# Antibody substitutions against a Pseudooceanicola DUF6455 domain-containing protein

Target sequence: MRTLGDTNTHVFLLKRMARATGADLSPMEEAAWSAAVTRCRSCACPGLCEAKLETAERTGDGMSEAPGFCENRDLLRSLRP

Starting antibody Fv: VH: EVQLVQSGAEVKKPGASVKVSCKASGYTFTNFAIHWVRQAPGQGLEWMGRINAKNGVTNYAQKFQGRVTMTRDTSISTAYMELSRLRSDDTAVYYCARSPGGYWGQGTLVTVSS VL: QSVLTQPPSVSEAPRQRVTISCSGSSSNIGGDDLHWYQQLPGKAPKLLIYYVSDRPAGVSDRFSGSKSGTSASLAISGLQSEDEADYYCAALDESLNVYVFGGGTKLTVL

Modelled complex:
């Protein structure tokens, strides 16, 4: 039995990653949201994710694309304008 | 589509200043810093500095401190780089880039000659 | 000169593998904000590798990145003539909160 990460934590990580990469989450339907959050909750390295987000936010640089470990990388790429 | 479109080529005399513009489109301008990188003929890339587009805070490479000013106008999604007291070794192509290099402008040639 | 050290040039035969090194310090390459750029003749640079080893969409898996300590490496396998370009490493220097670049490496495919 695998324990998924905390839902609220990963909703915030997903939203922060969307902002950092320039993805627009607003068109996502509820099922796509639930799938994306579940993928984020299954992440093996949420601490590394938080560290990269902190740097991107502190510098104002954002990210060219989500890191390769991010299970939502392809989704976030598809949601950029 | 994300685009960064720069102002046209400039010819300047030593001692003058140049101001290059970089107009962004296809994304929320204030969410990403703009970096300025130059390349002298036959030489490598040289980072000049960055401006945080949301708050206007700048970080300059030490070499350019005191000669470079980076600004932005959020109402027209445009960043500016001004280099003063030009000399012949400032002849280069000047690039703007969003983030650490994911999207680049086309470059602006600045030629400094007497 | 450049804060990060790269060899000025490397060359290798078609279909072979080449590596390009990038040496720095714990305050820049020691972190994970390390990226590689390809610059074809007459073109603006293009992001090739980000965060040490990640590839953007559209970049061939013939390109790979790695690091050990304060040294990073770009590897290109299956060399093709269109890989002839200048390659730059760049990193955020966390102690200075500025970006630093390598001097660039010219790749020739013989």
């Amino acid at each position: 039995m695998r324990t998924l990460g905390d839902t609220n934590t990963h909703v915030f990580l997903l939203k922060r990653m969307a902002r950092a990469t320039g993805a627009d989450l607003s068109p996502m339907e509820e099922a796509a949201w639930s799938a994306a959050v579940t993928r984020c909750r299954s992440c093996a390295c949420p601490g590394l994710c938080e560290a990269k987000l902190e740097t991107a936010e502190r510098t104002g640089d954002g990210m060219s694309e989500a890191p390769g470990f991010c299970e939502n990388r392809d989704l976030l790429r598809s949601l950029r304008p | 589509e994300v685009q960064l479109v720069q102002s046209g080529a400039e010819v300047k005399k030593p001692g003058a200043s140049v101001k290059v513009s970089c107009k962004a489109s296809g994304y929320t301008f204030t969410n990403f810093a703009i970096h300025w990188v130059r390349q002298a003929p036959g030489q490598g890339l040289e980072w000049m500095g960055r401006i945080n587009a949301k708050n206007g805070v700048t970080n300059y490479a030490q070499k350019f401190q005191g000669r470079v000013t980076m600004t932005r106008d959020t109402s027209i999604s445009t960043a500016y780089m001004e280099l003063s007291r030009l000399r012949s070794d400032d002849t280069a192509v000047y690039y703007c880039a969003r983030s650490p290099g994911g999207y680049w402008g086309q470059g602006t040639l600045v030629t400094v000659s007497s | 000169q450049s804060v990060l050290t790269q060899p000025p040039s490397v060359s290798e035969a078609p279909r072979q593998r080449v590596t390009i090194s990038c040496s720095g310090s714990s305050s820049n390459i020691g972190g994970d904000d390390l990226h590689w750029y390809q610059q074809l003749p007459g073109k603006a640079p293009k992001l090739l590798i980000y965060y040490v080893s990640d590839r953007p969409a559209g970049v061939s898996d013939r390109f790979s990145g790695s690091k050990s300590g304060t040294s990073a490496s770009l590897a290109i396998s299956g060399l093709q003539s269109e890989d002839e370009a200048d390659y730059y490493c760049a990193a955020l220097d966390e102690s200075l909160n500025v970006y630093v670049f390598g001097g660039g490496t010219k790749l020739t495919v013989l």

The site spans helical residues around Arg19, Lys52–Thr59 and Arg73–Arg77, plus the Gly60–Gly68 loop. Heavy- and light-chain residues carry the prefixes H: and L:, unprefixed residues belong to the target, and numbering is sequential along each chain. All structures and outcomes are predictions, untested by experiment. Each mutant is built on and compared with the current lead, initially the starting antibody.

## CDR-L2 and the heavy-chain loops

The predicted effect of L:Pro56His is negative. The CDR-L2 proline only grazes Glu65 and Arg77. Histidine rests against Glu65, but nearby L:Asp54 loses its packing with Pro67. Proline's rigid ring may matter more for shaping the loop than for touching the target.

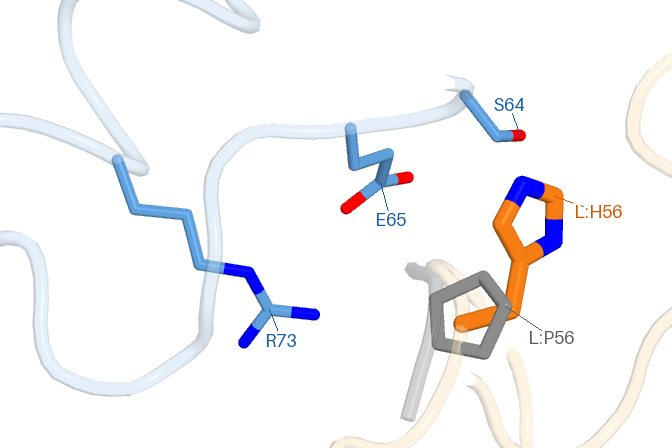
L:Pro56His near Ser64, Glu65 and Arg73, with the old side chain gray, the new one orange and target residues blue. Here and below, any dashes link polar atoms that lie close in one sampled model; the discussion ignores those that don't recur across predictions.

Together, H:Lys54Glu and L:Ala57Trp are expected to help. In CDR-H2, glutamate replaces a like-charge encounter with Arg19 with a salt bridge. In CDR-L2, tryptophan keeps alanine's backbone hydrogen bond to Glu65 and its packing against Arg77, while offering a broader surface. H:Pro100 also gains contact with Asp61. Either substitution could contribute, and both enter the current lead.

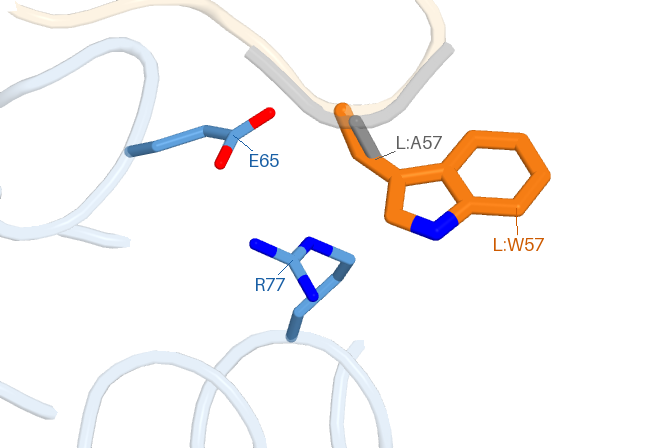
L:Ala57Trp beside Glu65 and Arg77.

H:Ser99Ile in CDR-H3 has a positive predicted effect. Serine's hydrogen bond to the Asp61 backbone disappears, and isoleucine only brushes that residue. Elsewhere, H:Asn31 settles against Arg19, H:Arg50 adds packing with Asp61, and H:Pro100 moves from Asp61 to Met63, although L:Tyr50 loses packing with Ala66. The benefit may be indirect, through how the loops sit. Isoleucine is carried forward.

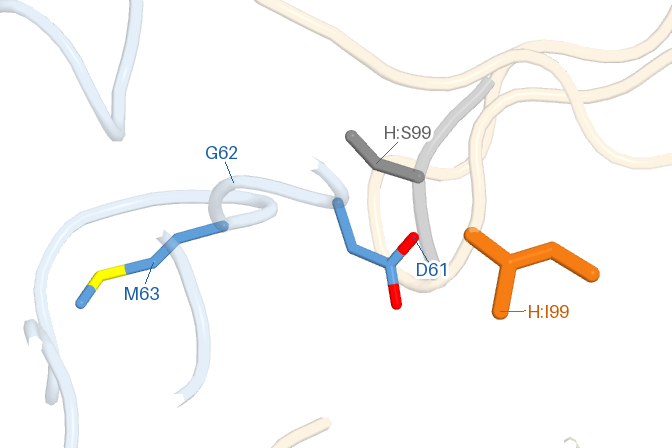
H:Ser99Ile near Asp61, Gly62 and Met63.

## The light-chain framework and CDR-H3

L:Tyr50Ser is expected to hurt badly. This framework tyrosine lies against Ser64 and Glu65 and hydrogen-bonds to Arg73 and the Ala66 backbone. Serine manages only a hydrogen bond to Ser64. L:Tyr51 also loses Lys52 and Pro67, and H:Pro100 loses Met63, suggesting that the ring supports the surrounding interface.

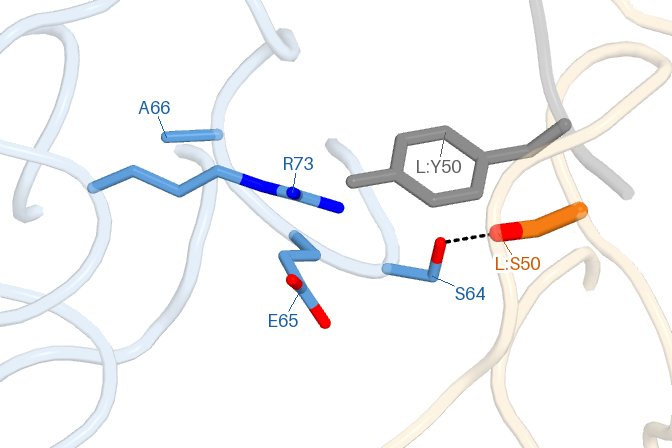
L:Tyr50Ser among Ser64, Glu65, Ala66 and Arg73.

For H:Ile99Trp with H:Gly101Ala, the predicted effect is strongly negative. The original CDR-H3 residues lightly touch Asp61 and Met63–Ser64, respectively. The mutant cannot be placed reliably, so its contacts are unknown. Added bulk or lost glycine flexibility could be responsible.

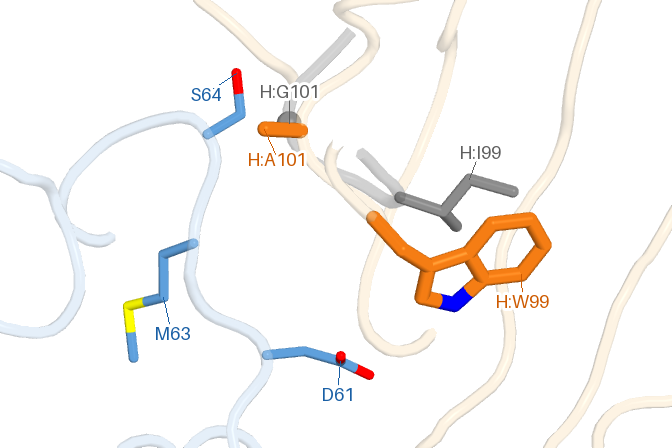
H:Ile99Trp and H:Gly101Ala near Asp61, Met63 and Ser64.

## Around Arg77 and Arg19

The pair L:Pro56Ser and L:Trp57Ala is expected to hurt. Serine, like proline, skims Ser64 and Glu65. Alanine preserves the backbone bond to Glu65 but gives up the packing against Arg77, and H:Arg50 loses its packing with Asp61. A smaller contact surface and a looser loop are both plausible causes.

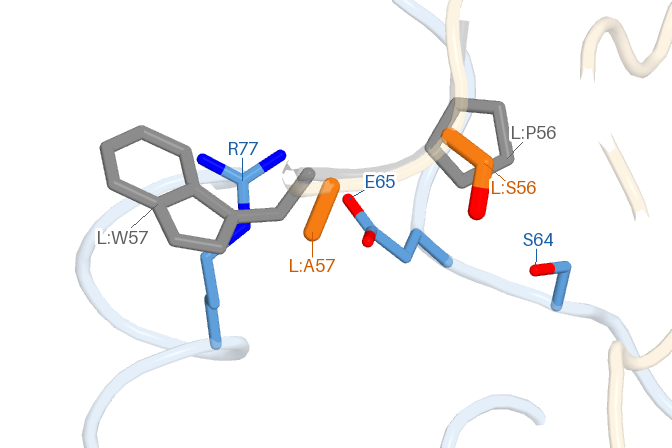
L:Pro56Ser and L:Trp57Ala near Ser64, Glu65 and Arg77.

Combining H:Phe32Tyr with H:Glu54Gln has a large negative predicted effect. The CDR-H1 phenylalanine nestles against Ala20, Gly22 and Gly62. Tyrosine keeps Gly62 and hydrogen-bonds to the Gly22 backbone, but loses Ala20. Glutamine reduces the Arg19 salt bridge to a hydrogen bond. L:Tyr50 gains a bond to Glu65, while H:Asn31, H:Arg50 and H:Pro100 lose packing. The new hydrogen bonds apparently do not compensate, though neither substitution can be singled out.

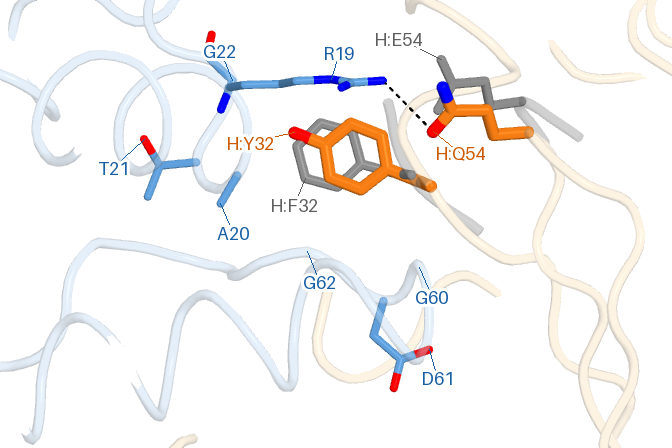
H:Phe32Tyr and H:Glu54Gln near Arg19, Ala20, Gly22 and Gly62.

## CDR-L3

The predicted effect of L:Leu96Val is neutral. Neither side chain makes lasting contact with the target. H:Arg50 loses its packing with Asp61, at no apparent cost, and the current lead keeps leucine.

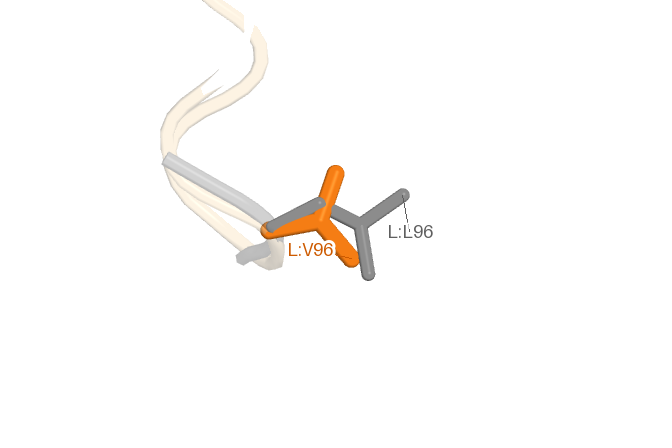
L:Leu96Val, with no target residue close enough to draw.

L:Tyr99Lys is expected to hurt severely. Tyrosine makes only glancing contact with Asp61, whereas lysine forms a salt bridge, and H:Arg50 and H:Pro100 lose packing. The new charge pair is evidently not enough. Asp61 already pairs with H:Arg50, so a second positive charge may be unwelcome, or the aromatic ring may be needed for support.

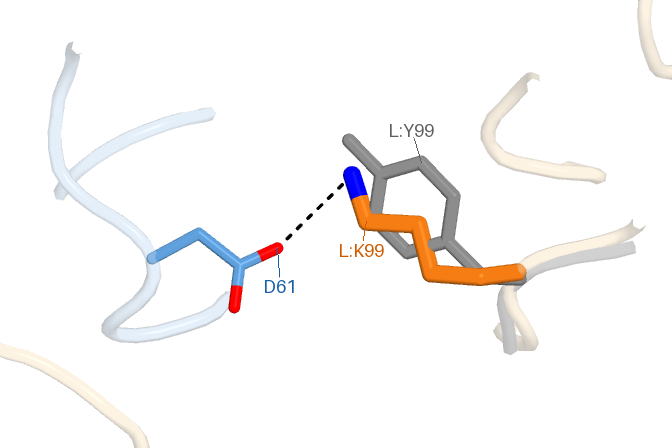
L:Tyr99Lys beside Asp61.

## CDR-H1, CDR-L1 and CDR-H2

With H:Phe32Val, the predicted effect is strongly negative, and no dependable binding arrangement emerges. Valine is hydrophobic but short and branched, so it probably cannot span Ala20, Gly22 and Gly62 as the flat ring does.

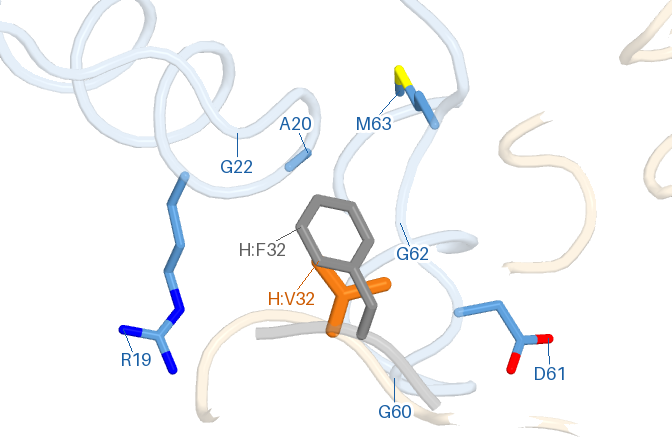
H:Phe32Val near Ala20, Gly22 and Gly62.

L:Asp33Ile in CDR-L1 is expected to hurt greatly. Aspartate makes just marginal contact with Thr55, yet the mutant's placement becomes uncertain. Contacts do not explain this; the position may need a polar or acidic side chain.

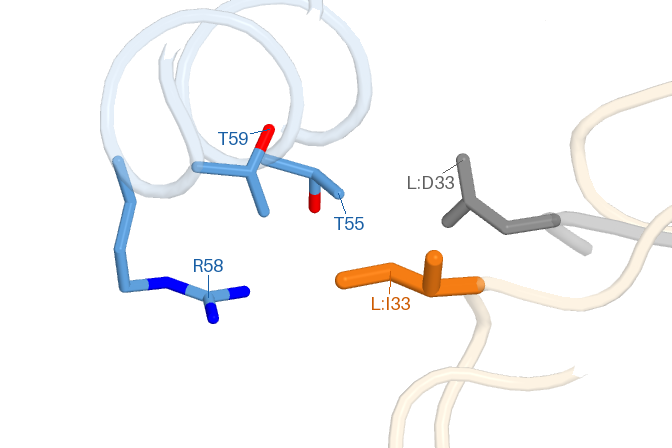
L:Asp33Ile near Thr55, Arg58 and Thr59.

H:Glu54Thr with L:Asp33Glu is expected to make little difference. Threonine gives up the Arg19 salt bridge and hardly reaches that residue, while the longer glutamate lies against Thr55. L:Glu94 gains a salt bridge with Arg58 as L:Asp32 loses one with Lys52. Gains and losses may cancel, so the Arg19 bridge appears dispensable in this combination. Neither substitution is kept.

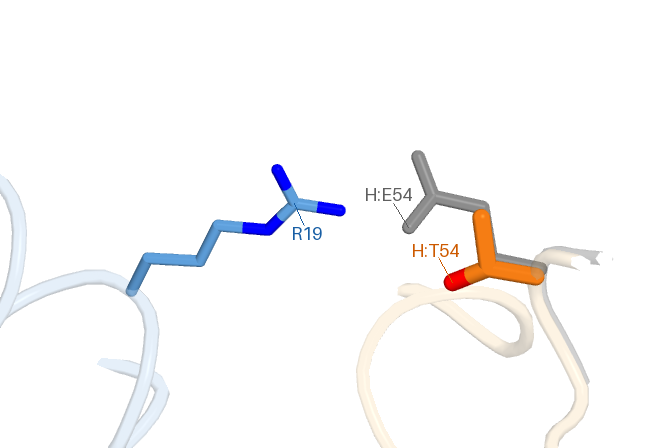
H:Glu54Thr beside Arg19.

H:Gly26Asn has no appreciable predicted effect. Both residues only skirt Pro81, consistent with a tolerant CDR-H1 position at the rim. Glycine stays.

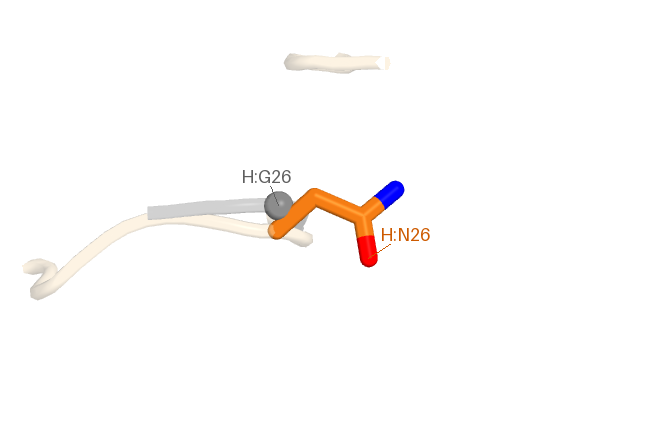
H:Gly26Asn, with no target residue close enough to draw.

## Along the Thr59–Gly68 stretch

L:Tyr99Trp is expected to help. Tryptophan turns tyrosine's faint contact with Asp61 into a hydrogen bond, presumably through its indole NH, while remaining aromatic and uncharged. H:Arg50 and H:Pro100 lose the same packing as with lysine, so those losses alone are unlikely to explain the lysine result. This mutant becomes the current lead.

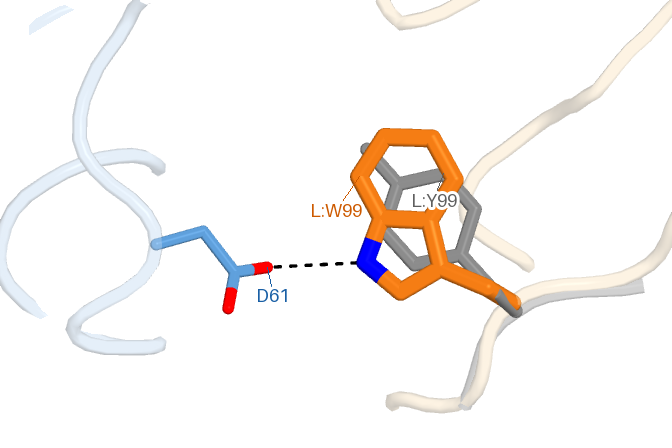
L:Tyr99Trp beside Asp61.

The predicted effect of L:Tyr50Met is negative. Methionine still lies against Glu65 but loses the Ala66 contacts and the Arg73 hydrogen bond. L:Tyr51 slips from Met63 and Pro67, although H:Tyr103 gains a hydrogen bond to Arg80. The penalty is milder than serine's on an earlier lead, suggesting that bulk replaces part of tyrosine's role.

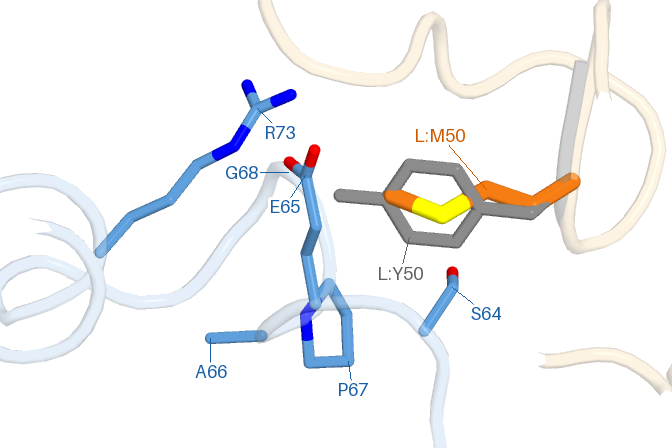
L:Tyr50Met near Glu65, Ala66, Pro67 and Arg73.

For H:Gly26Ser with H:Arg50Lys, the predicted effect is about neutral. Serine remains at the fringe near Pro81. In CDR-H2, lysine preserves the Asp61 salt bridge, adds packing there and trades packing against Thr59 for a hydrogen bond to its backbone. L:Glu94 picks up Thr55 and Arg58, while L:Asn97 exchanges its Arg58 bond for contact with Thr59. Either positive side chain seems workable, and the current lead stands.

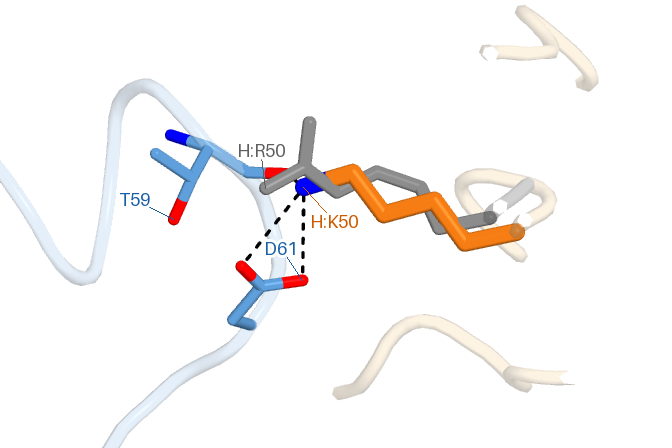
H:Arg50Lys beside Thr59 and Asp61.

## The resulting interface

The best design carries H:Lys54Glu, H:Ser99Ile, L:Ala57Trp and L:Tyr99Trp. Its predicted interface is confident and much better than that of the starting antibody.

Final sequences: VH: EVQLVQSGAEVKKPGASVKVSCKASGYTFTNFAIHWVRQAPGQGLEWMGRINAENGVTNYAQKFQGRVTMTRDTSISTAYMELSRLRSDDTAVYYCARIPGGYWGQGTLVTVSS VL: QSVLTQPPSVSEAPRQRVTISCSGSSSNIGGDDLHWYQQLPGKAPKLLIYYVSDRPWGVSDRFSGSKSGTSASLAISGLQSEDEADYYCAALDESLNVWVFGGGTKLTVL

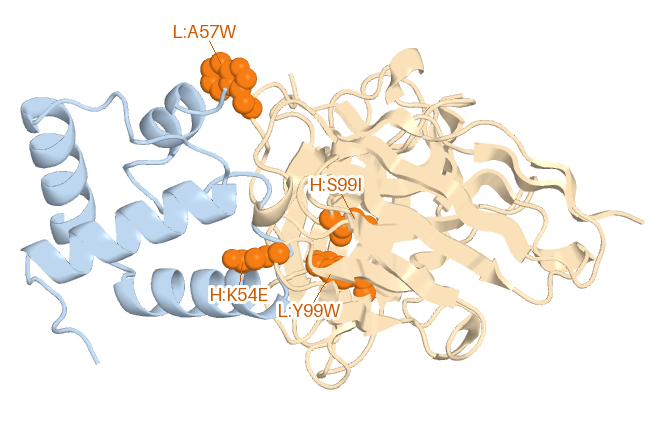
The final complex, with the target pale blue, the antibody pale orange and side chains that differ from the start as orange spheres.

## What the target wants

The predictions favor aromatic side chains at three main positions: H:Phe32 across Ala20–Gly22 and Gly62, L:Tyr50 along Glu65–Ala66 with its hydrogen bond to Arg73, and L:Trp99 at Asp61. That aspartate also takes a hydrogen bond from H:His35 and a salt bridge from arginine or lysine at H:50. Isoleucine is preferred to serine at H:99, despite little direct contact.

Toward the edges, the models favor H:Glu54 facing Arg19 and L:Trp57 against Arg77, though their benefit is seen only as a pair. They also favor keeping proline at L:56 and an acidic residue at L:33, while H:26 and L:96 tolerate the changes tried.

The predictions argue against smaller, nonaromatic residues at H:32 or L:50, lysine at L:99, isoleucine at L:33, and enlarging H:99 and H:101 together. A new salt bridge or hydrogen bond is not expected to help reliably when it costs an aromatic ring or the packing around it.